Student: The target is a DUF4864 domain-containing protein from Rhodospirillales.

Target sequence: MIPARAQSVGQVQGNTADSTAFAAVIEGQIAAFARDDADAAFALASPDIRRAFMTAERFMQMVRSGFQPVYRPRAYSFGDPAMIEGTPVQPVQVIGPDGRGVVALYRMERQSDGSWRIAGVTLHPTGERGI

Starting binder: QKMSKKEYKKILKKIAKEYEEKFGDSEFIKIMFEFYMSALESQPEENLEEILENFIEIMEEAFKEKQ

Predicted structure:
């Protein structure tokens, strides 16, 4: 009797449908910030963030005061997503309005309908100065 | 007068801990702490007082009915 071994058959493709979906959500929120459309920006936040801030205007006050690089980016580009502690994280390289570089790490949360929302963002200065 | 970034971060940590100990709501407080700590880390020193004041306002409003 020869025991059956589980074999790994799948290969992970380069870009996944999930990474495209993450980019669409993040680009959508950045576009909503550019229009100062608080309701649209807040709609892309996770249910926990929505409960925490309660109103789109409170959310926008936090973003304007503390998250200028993603509120008004001069430029941005997407890095490769990673799983961190069971949560998808989408890095975004950002040049903020003062020309300084940061990496924005977006935690992405899948909803019951299969859509994605932003569950958190942390900003990590790179020391880089851009154009 | 003007406080340092370290002092603002220390105050943020203290307030978050005090609210968690008093009211328990750890997931909400974790979310707020992560946002505001990231803001204090990344923003110019002239903005840090406003950031901390906004945090305090939100914490006070969030727990108003529990007090």

Both the structures and the effects on binding are computed estimates, and none has been tested by experiment.

What happens with S to D at position 42, where the binder's serine rests against the target's L123?

Tutor: Predicted binding is weaker, and the model cannot place this variant with confidence. A charge beside a nonpolar leucine may be costly, since aspartate has to give up some of its surrounding water.

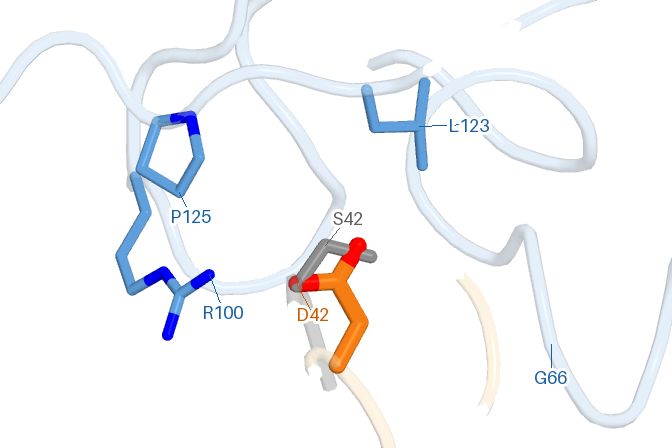
S to D at position 42 near the target's G66, R100, L123 and P125, with the old side chain gray, the new one orange and target residues blue, as in every close-up. Each close-up shows one of several predicted models, with close polar atoms joined by dashes; the text follows the consensus of the predictions, so the two can differ.

Student: And Q to M at position 43? That loop glutamine touches the target's G66.

Tutor: Predicted affinity is about the same. Methionine keeps G66 and also reaches the target's Q68, apparently without benefit. The starting design remains the running best.

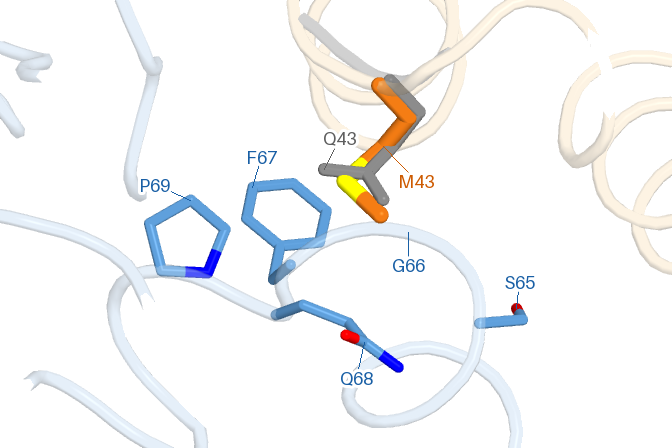
Q to M at position 43, beside target residues S65 through P69.

Student: In the binder's second helix, Y36 lies against the target's M62. What about Y to R at position 36?

Tutor: That is predicted to destabilize the complex greatly, leaving no reliable binding arrangement. An aromatic ring suits methionine's nonpolar side chain, and a flexible, charged arginine is probably a poor substitute.

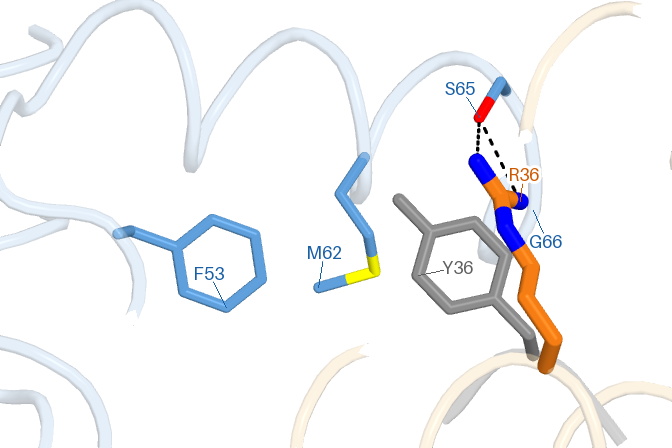
Y to R at position 36, with the target's F53, M62, S65 and G66.

Student: How does I to L at position 31 fare? The isoleucine packs against the target's D48.

Tutor: The change is computed to be unfavorable. Leucine keeps D48 and adds the target's I49, so the contacts alone don't explain the loss.

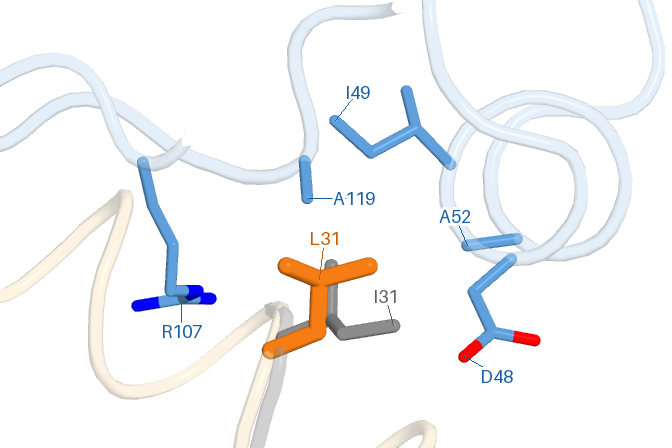
I to L at position 31, near the target's D48, I49 and A52.

Student: Next is A to V at position 39, where the alanine sits against the target's G66.

Tutor: By the model, this variant is much less likely to bind, and its placement is uncertain. Glycine has no side chain, so a helix can approach it closely. Valine's extra methyl groups probably leave too little room for that.

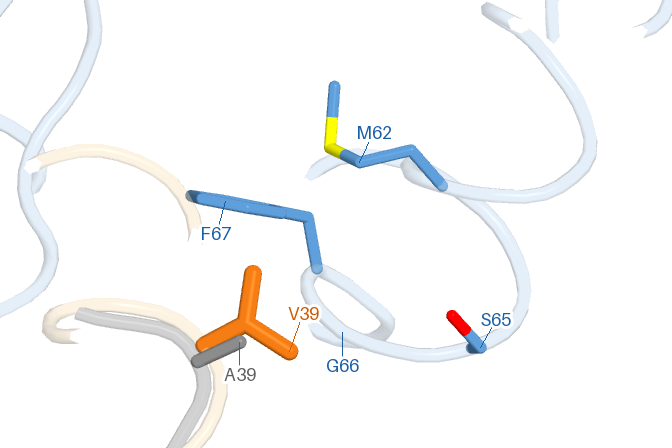
A to V at position 39, overlaid on the earlier design's pose, with the target's M62, S65, G66 and F67.

Student: What about E to Q at position 27 together with E to M at position 34? E27 is near the target's similarly charged D48, and E34 forms a salt bridge with its R107.

Tutor: Predicted binding is essentially unchanged. Q27 hydrogen-bonds to D48, while M34 only grazes the target's R107, A119 and G120. Removing a repulsion may offset losing a salt bridge, but the pair can't be separated here.

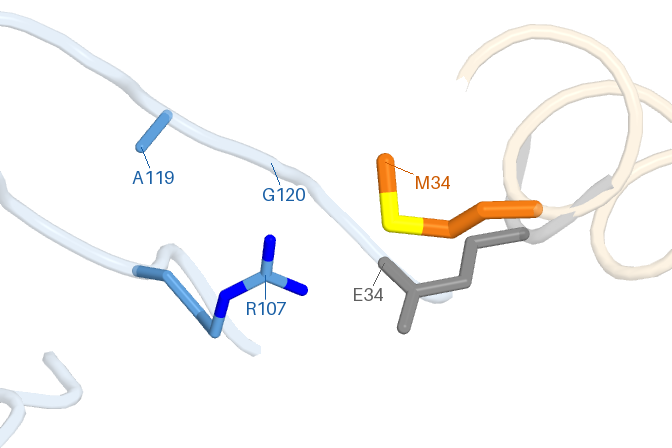
E to M at position 34, with the target's R107, A119 and G120.

Student: In the binder's third helix, E61 packs against the target's R58 and forms a salt bridge with it. What does E to I at position 61 do?

Tutor: It lowers predicted affinity. Isoleucine touches the target's M54 instead, and the binder's Y36 picks up the target's F53. Those nonpolar contacts seem not to repay the lost charge pairing.

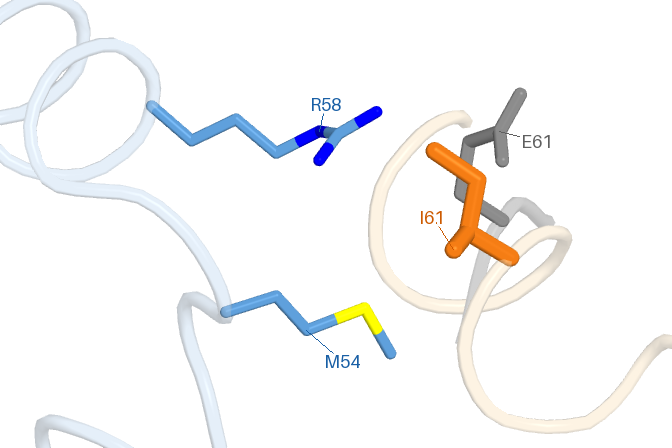
E to I at position 61, with the target's M54 and R58.

Student: And F to I at position 35? The ring sits among the target's I49, F53, M62 and F67.

Tutor: Predicted binding is far weaker, with no trustworthy placement on the target. Isoleucine is nonpolar too, but probably too small to fill this hydrophobic patch as a ring does.

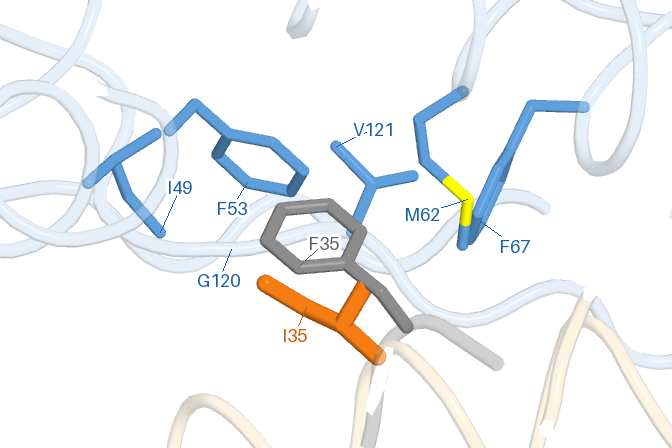
F to I at position 35, among the target's I49, F53, M62 and F67.

Student: What about M to I at position 32, where methionine contacts the target's A52 and F53?

Tutor: This is predicted to stabilize the complex greatly, and the variant becomes the running best. Isoleucine keeps both partners, while the binder's F28 gains the target's R51, I31 gains I49, and F35 gains G120. The shorter, stiffer side chain may let the whole helix settle more snugly.

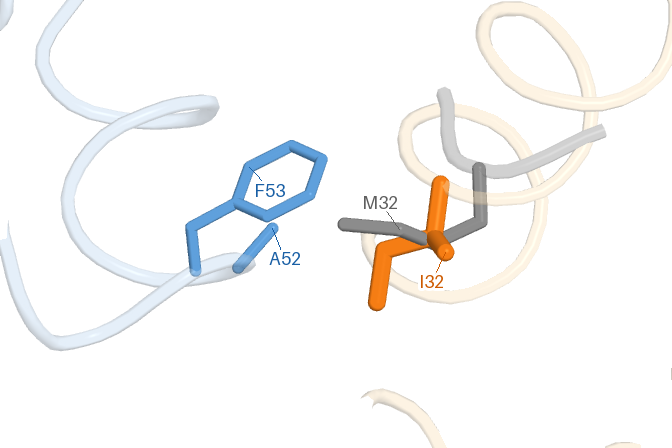
M to I at position 32, with the target's A52 and F53.

Student: With I32 carried forward, how about N to Y at position 54? The asparagine only brushes the target's Q61, M62 and S65.

Tutor: Predicted affinity is much lower. Tyrosine packs against Q61 and S65 and hydrogen-bonds to Q61, but the binder's S42 loses the target's P125. A bulkier residue may shift the binder at a cost elsewhere.

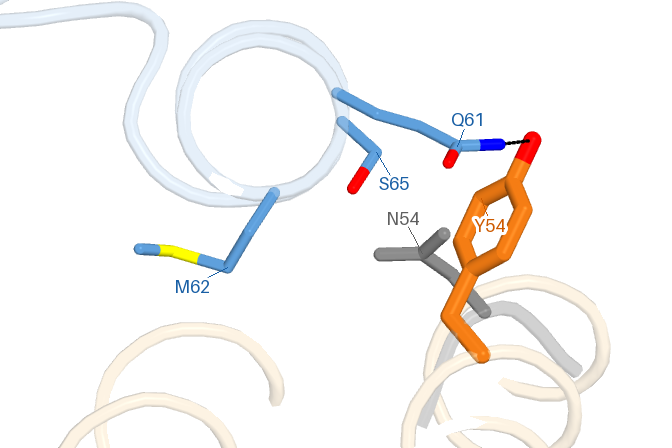
N to Y at position 54, with the target's Q61, M62 and S65.

Student: Back at the tyrosine that rests on the target's M62, what about Y to L at position 36?

Tutor: The change is computed to be strongly unfavorable. Leucine makes no lasting contact with the target, and the binder's F28, F35 and S42 lose R51, G120 and P125, respectively. Taken with the arginine variant, this suggests that the ring's size and shape matter beyond being nonpolar.

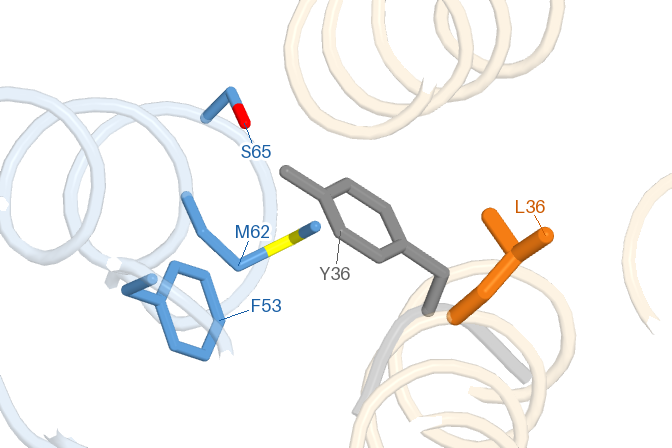
Y to L at position 36, with the target's F53, M62 and S65.

Student: What does F to I at position 35 do with I32 present? The ring now touches the target's G120 as well as I49, F53, M62 and F67.

Tutor: The variant is again much less likely to bind, by the model. Isoleucine keeps F53, M62 and F67 but misses I49 and G120, and the binder's S42 loses P125. That supports the idea that it cannot span the patch.

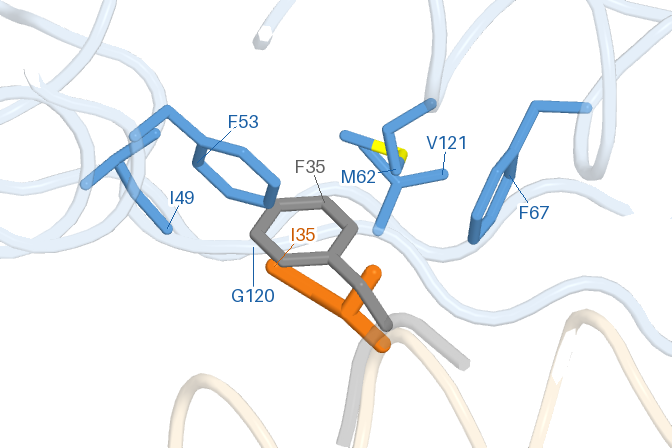
F to I at position 35 in the binder carrying I32, with the target's I49, F53, M62, F67 and G120.

Student: And N to L at position 54, replacing the asparagine that lightly touches the target's Q61, M62 and S65?

Tutor: Predicted binding is much weaker. Leucine just skims Q61 and S65, and contacts shift elsewhere: the binder's S42 trades the target's P125 for a hydrogen bond to the G66 backbone, and I31 loses A52. Like tyrosine, leucine may disturb a spot better suited to a small polar residue.

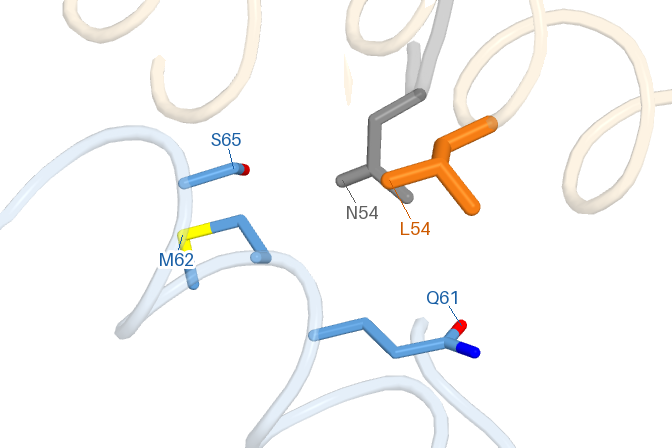
N to L at position 54, with the target's Q61, M62 and S65.

Student: Next come E to D at position 34 and Q to E at position 43, together. E34 pairs with the target's R107, while Q43 touches its G66 and now hydrogen-bonds to that backbone.

Tutor: Together they are predicted to destabilize the complex. D34 has no stable partner, perhaps being too short. E43 still touches G66 but lacks the amide that could donate the hydrogen bond, and the binder's F35 loses G120. Either change could be responsible, or both.

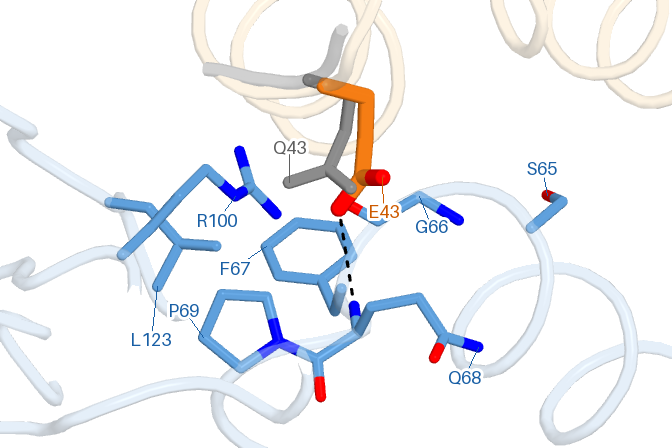
Q to E at position 43, with the target's S65 through P69, R100 and L123.

Student: What about Q to R at position 43 alone, replacing that same glutamine bonded to the target's G66?

Tutor: Predicted affinity is higher, making this the running best. Arginine loses the hydrogen bond but lies against the target's G66 and P69. The binder's A39 gains F67, P44 gains R100, and E65 forms a salt bridge with R58, though some packing at binder positions 28, 58 and 61 is lost. Methionine made no difference here, so the positive charge may matter alongside length, with the target's acidic D98 nearby.

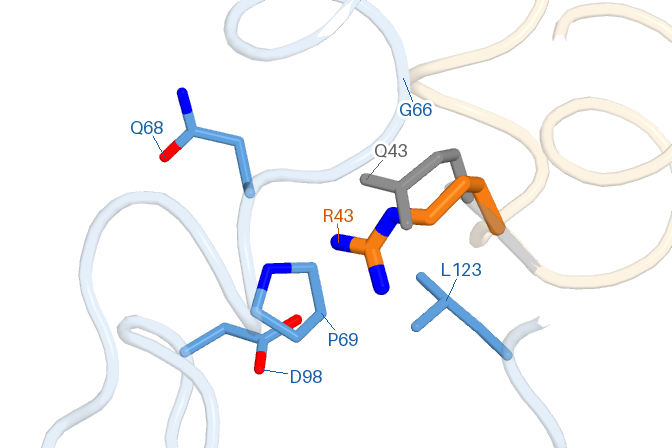
Q to R at position 43, with the target's G66, Q68, P69 and D98.

Student: Keeping I32 and R43, how does I to D at position 58 fare? The binder's isoleucine packs against the target's R58 and Q61.

Tutor: It is computed to be highly unfavorable, even though the aspartate and the binder's E57 both form salt bridges with R58. The aspartate also lies against the target's F53, while the binder's R43 loses G66 and P69, and P44 loses R100. Putting a charge against a nonpolar ring probably costs more than the bridges return.

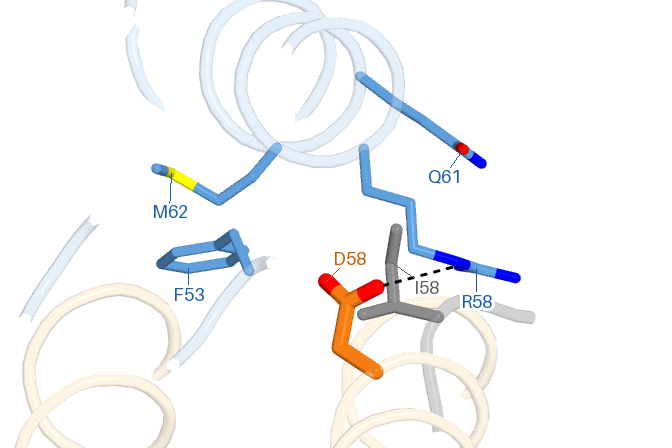
I to D at position 58, with the target's F53, R58, Q61 and M62.

Student: And E to Y at position 61, where the glutamate still has its salt bridge to the target's R58?

Tutor: The model makes this variant less likely to bind. Tyrosine packs against R58, but the salt bridges from binder positions 61 and 65 both go, as does P44's contact with R100. As with isoleucine, packing seems not to replace the negative charge.

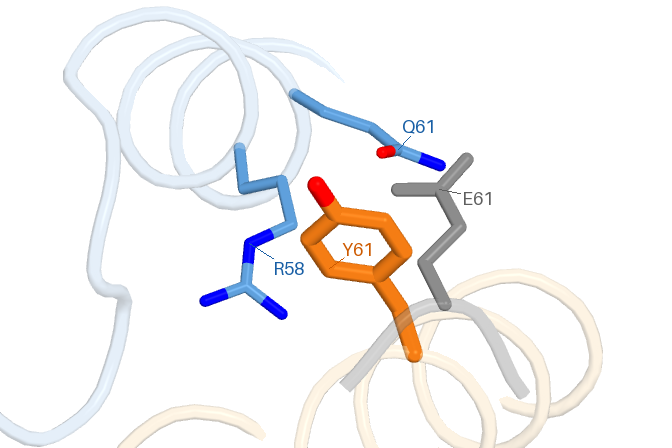
E to Y at position 61, with the target's R58 and Q61.

Student: What about R to S at position 43? The arginine lies along the target's G66 and P69.

Tutor: Predicted binding is far weaker. Serine hardly reaches G66, the binder's P44 loses R100, and E65 loses its bridge to R58. A short, uncharged side chain apparently cannot hold this loop against the target.

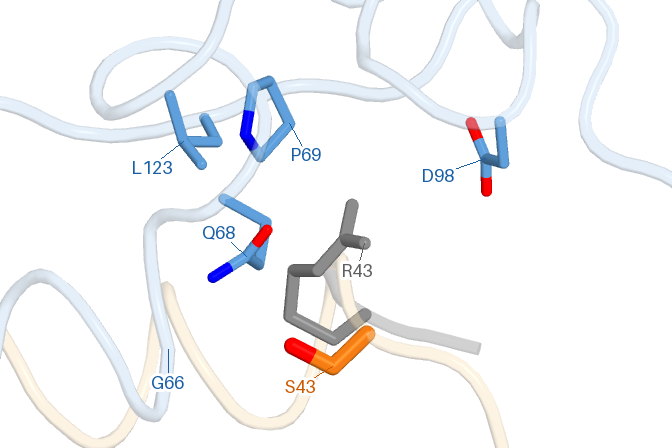
R to S at position 43, with the target's G66, Q68, P69 and D98.

Student: How about F to E at position 28 with S to N at position 38? F28 touches the target's A52, and S38 its T122.

Tutor: Predicted binding is stronger, and both changes join the running best. E28 still touches A52, although the binder's I31 loses I49. N38 keeps T122 and hydrogen-bonds to the backbone of the target's L123, as the serine did in the starting design. Restoring that bond may help, but neither change can be credited alone.

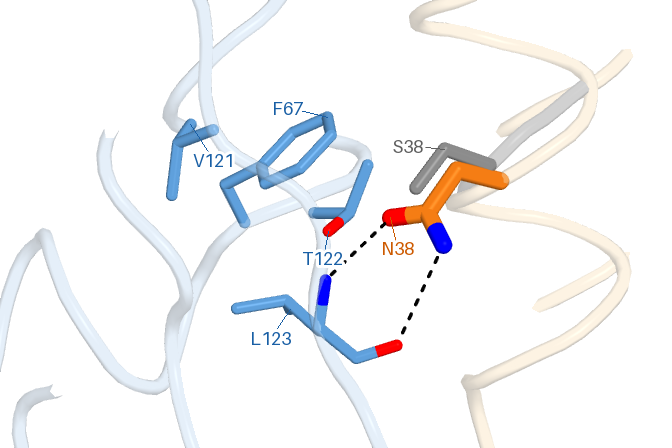
S to N at position 38, with the target's F67, V121, T122 and L123.

Student: Which design is best overall?

Tutor: That last variant, carrying E28, I32, N38 and R43. Its predicted binding is far stronger than the starting design's, and its interface is modeled with confidence.

Final binder: QKMSKKEYKKILKKIAKEYEEKFGDSEEIKIIFEFYMNALESRPEENLEEILENFIEIMEEAFKEKQ

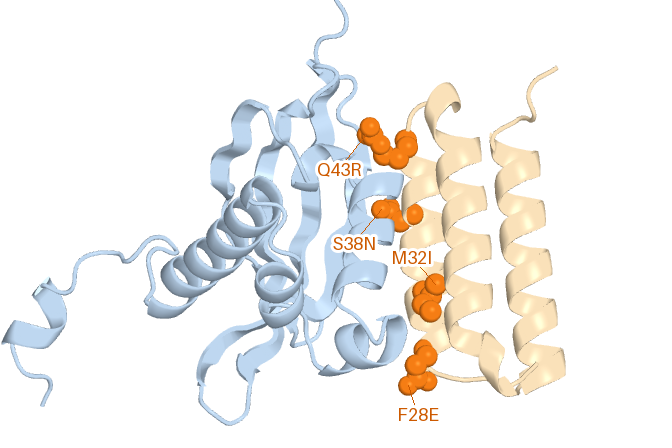
The whole final complex, with the target pale blue, the binder pale orange and the side chains that differ from the start as orange spheres.

Student: So what does this target want from a binder?

Tutor: The predictions favor a closely fitted nonpolar center on the binder's second helix. That means aromatic F35 in the target's patch of I49, F53, M62 and F67, aromatic Y36 against M62, isoleucines at 31 and 32 near A52, and a small A39 over G66. On the third helix, nonpolar I58 suits the target's F53.

Around that center they favor a long, positive R43, which in the final model forms a salt bridge with the target's D98, and a negative E61 facing its R58. Small polar residues suit position 42, beside the target's L123, and position 54, beside its Q61 and S65. N38 offers a hydrogen bond to the L123 backbone, though its benefit is seen only together with E28.

The predictions argue against replacing the rings at 35 and 36, enlarging 39 or 54, putting aspartate at 42 or 58, shortening 43 to serine, or removing the charge at 61, even when the change brings new contacts.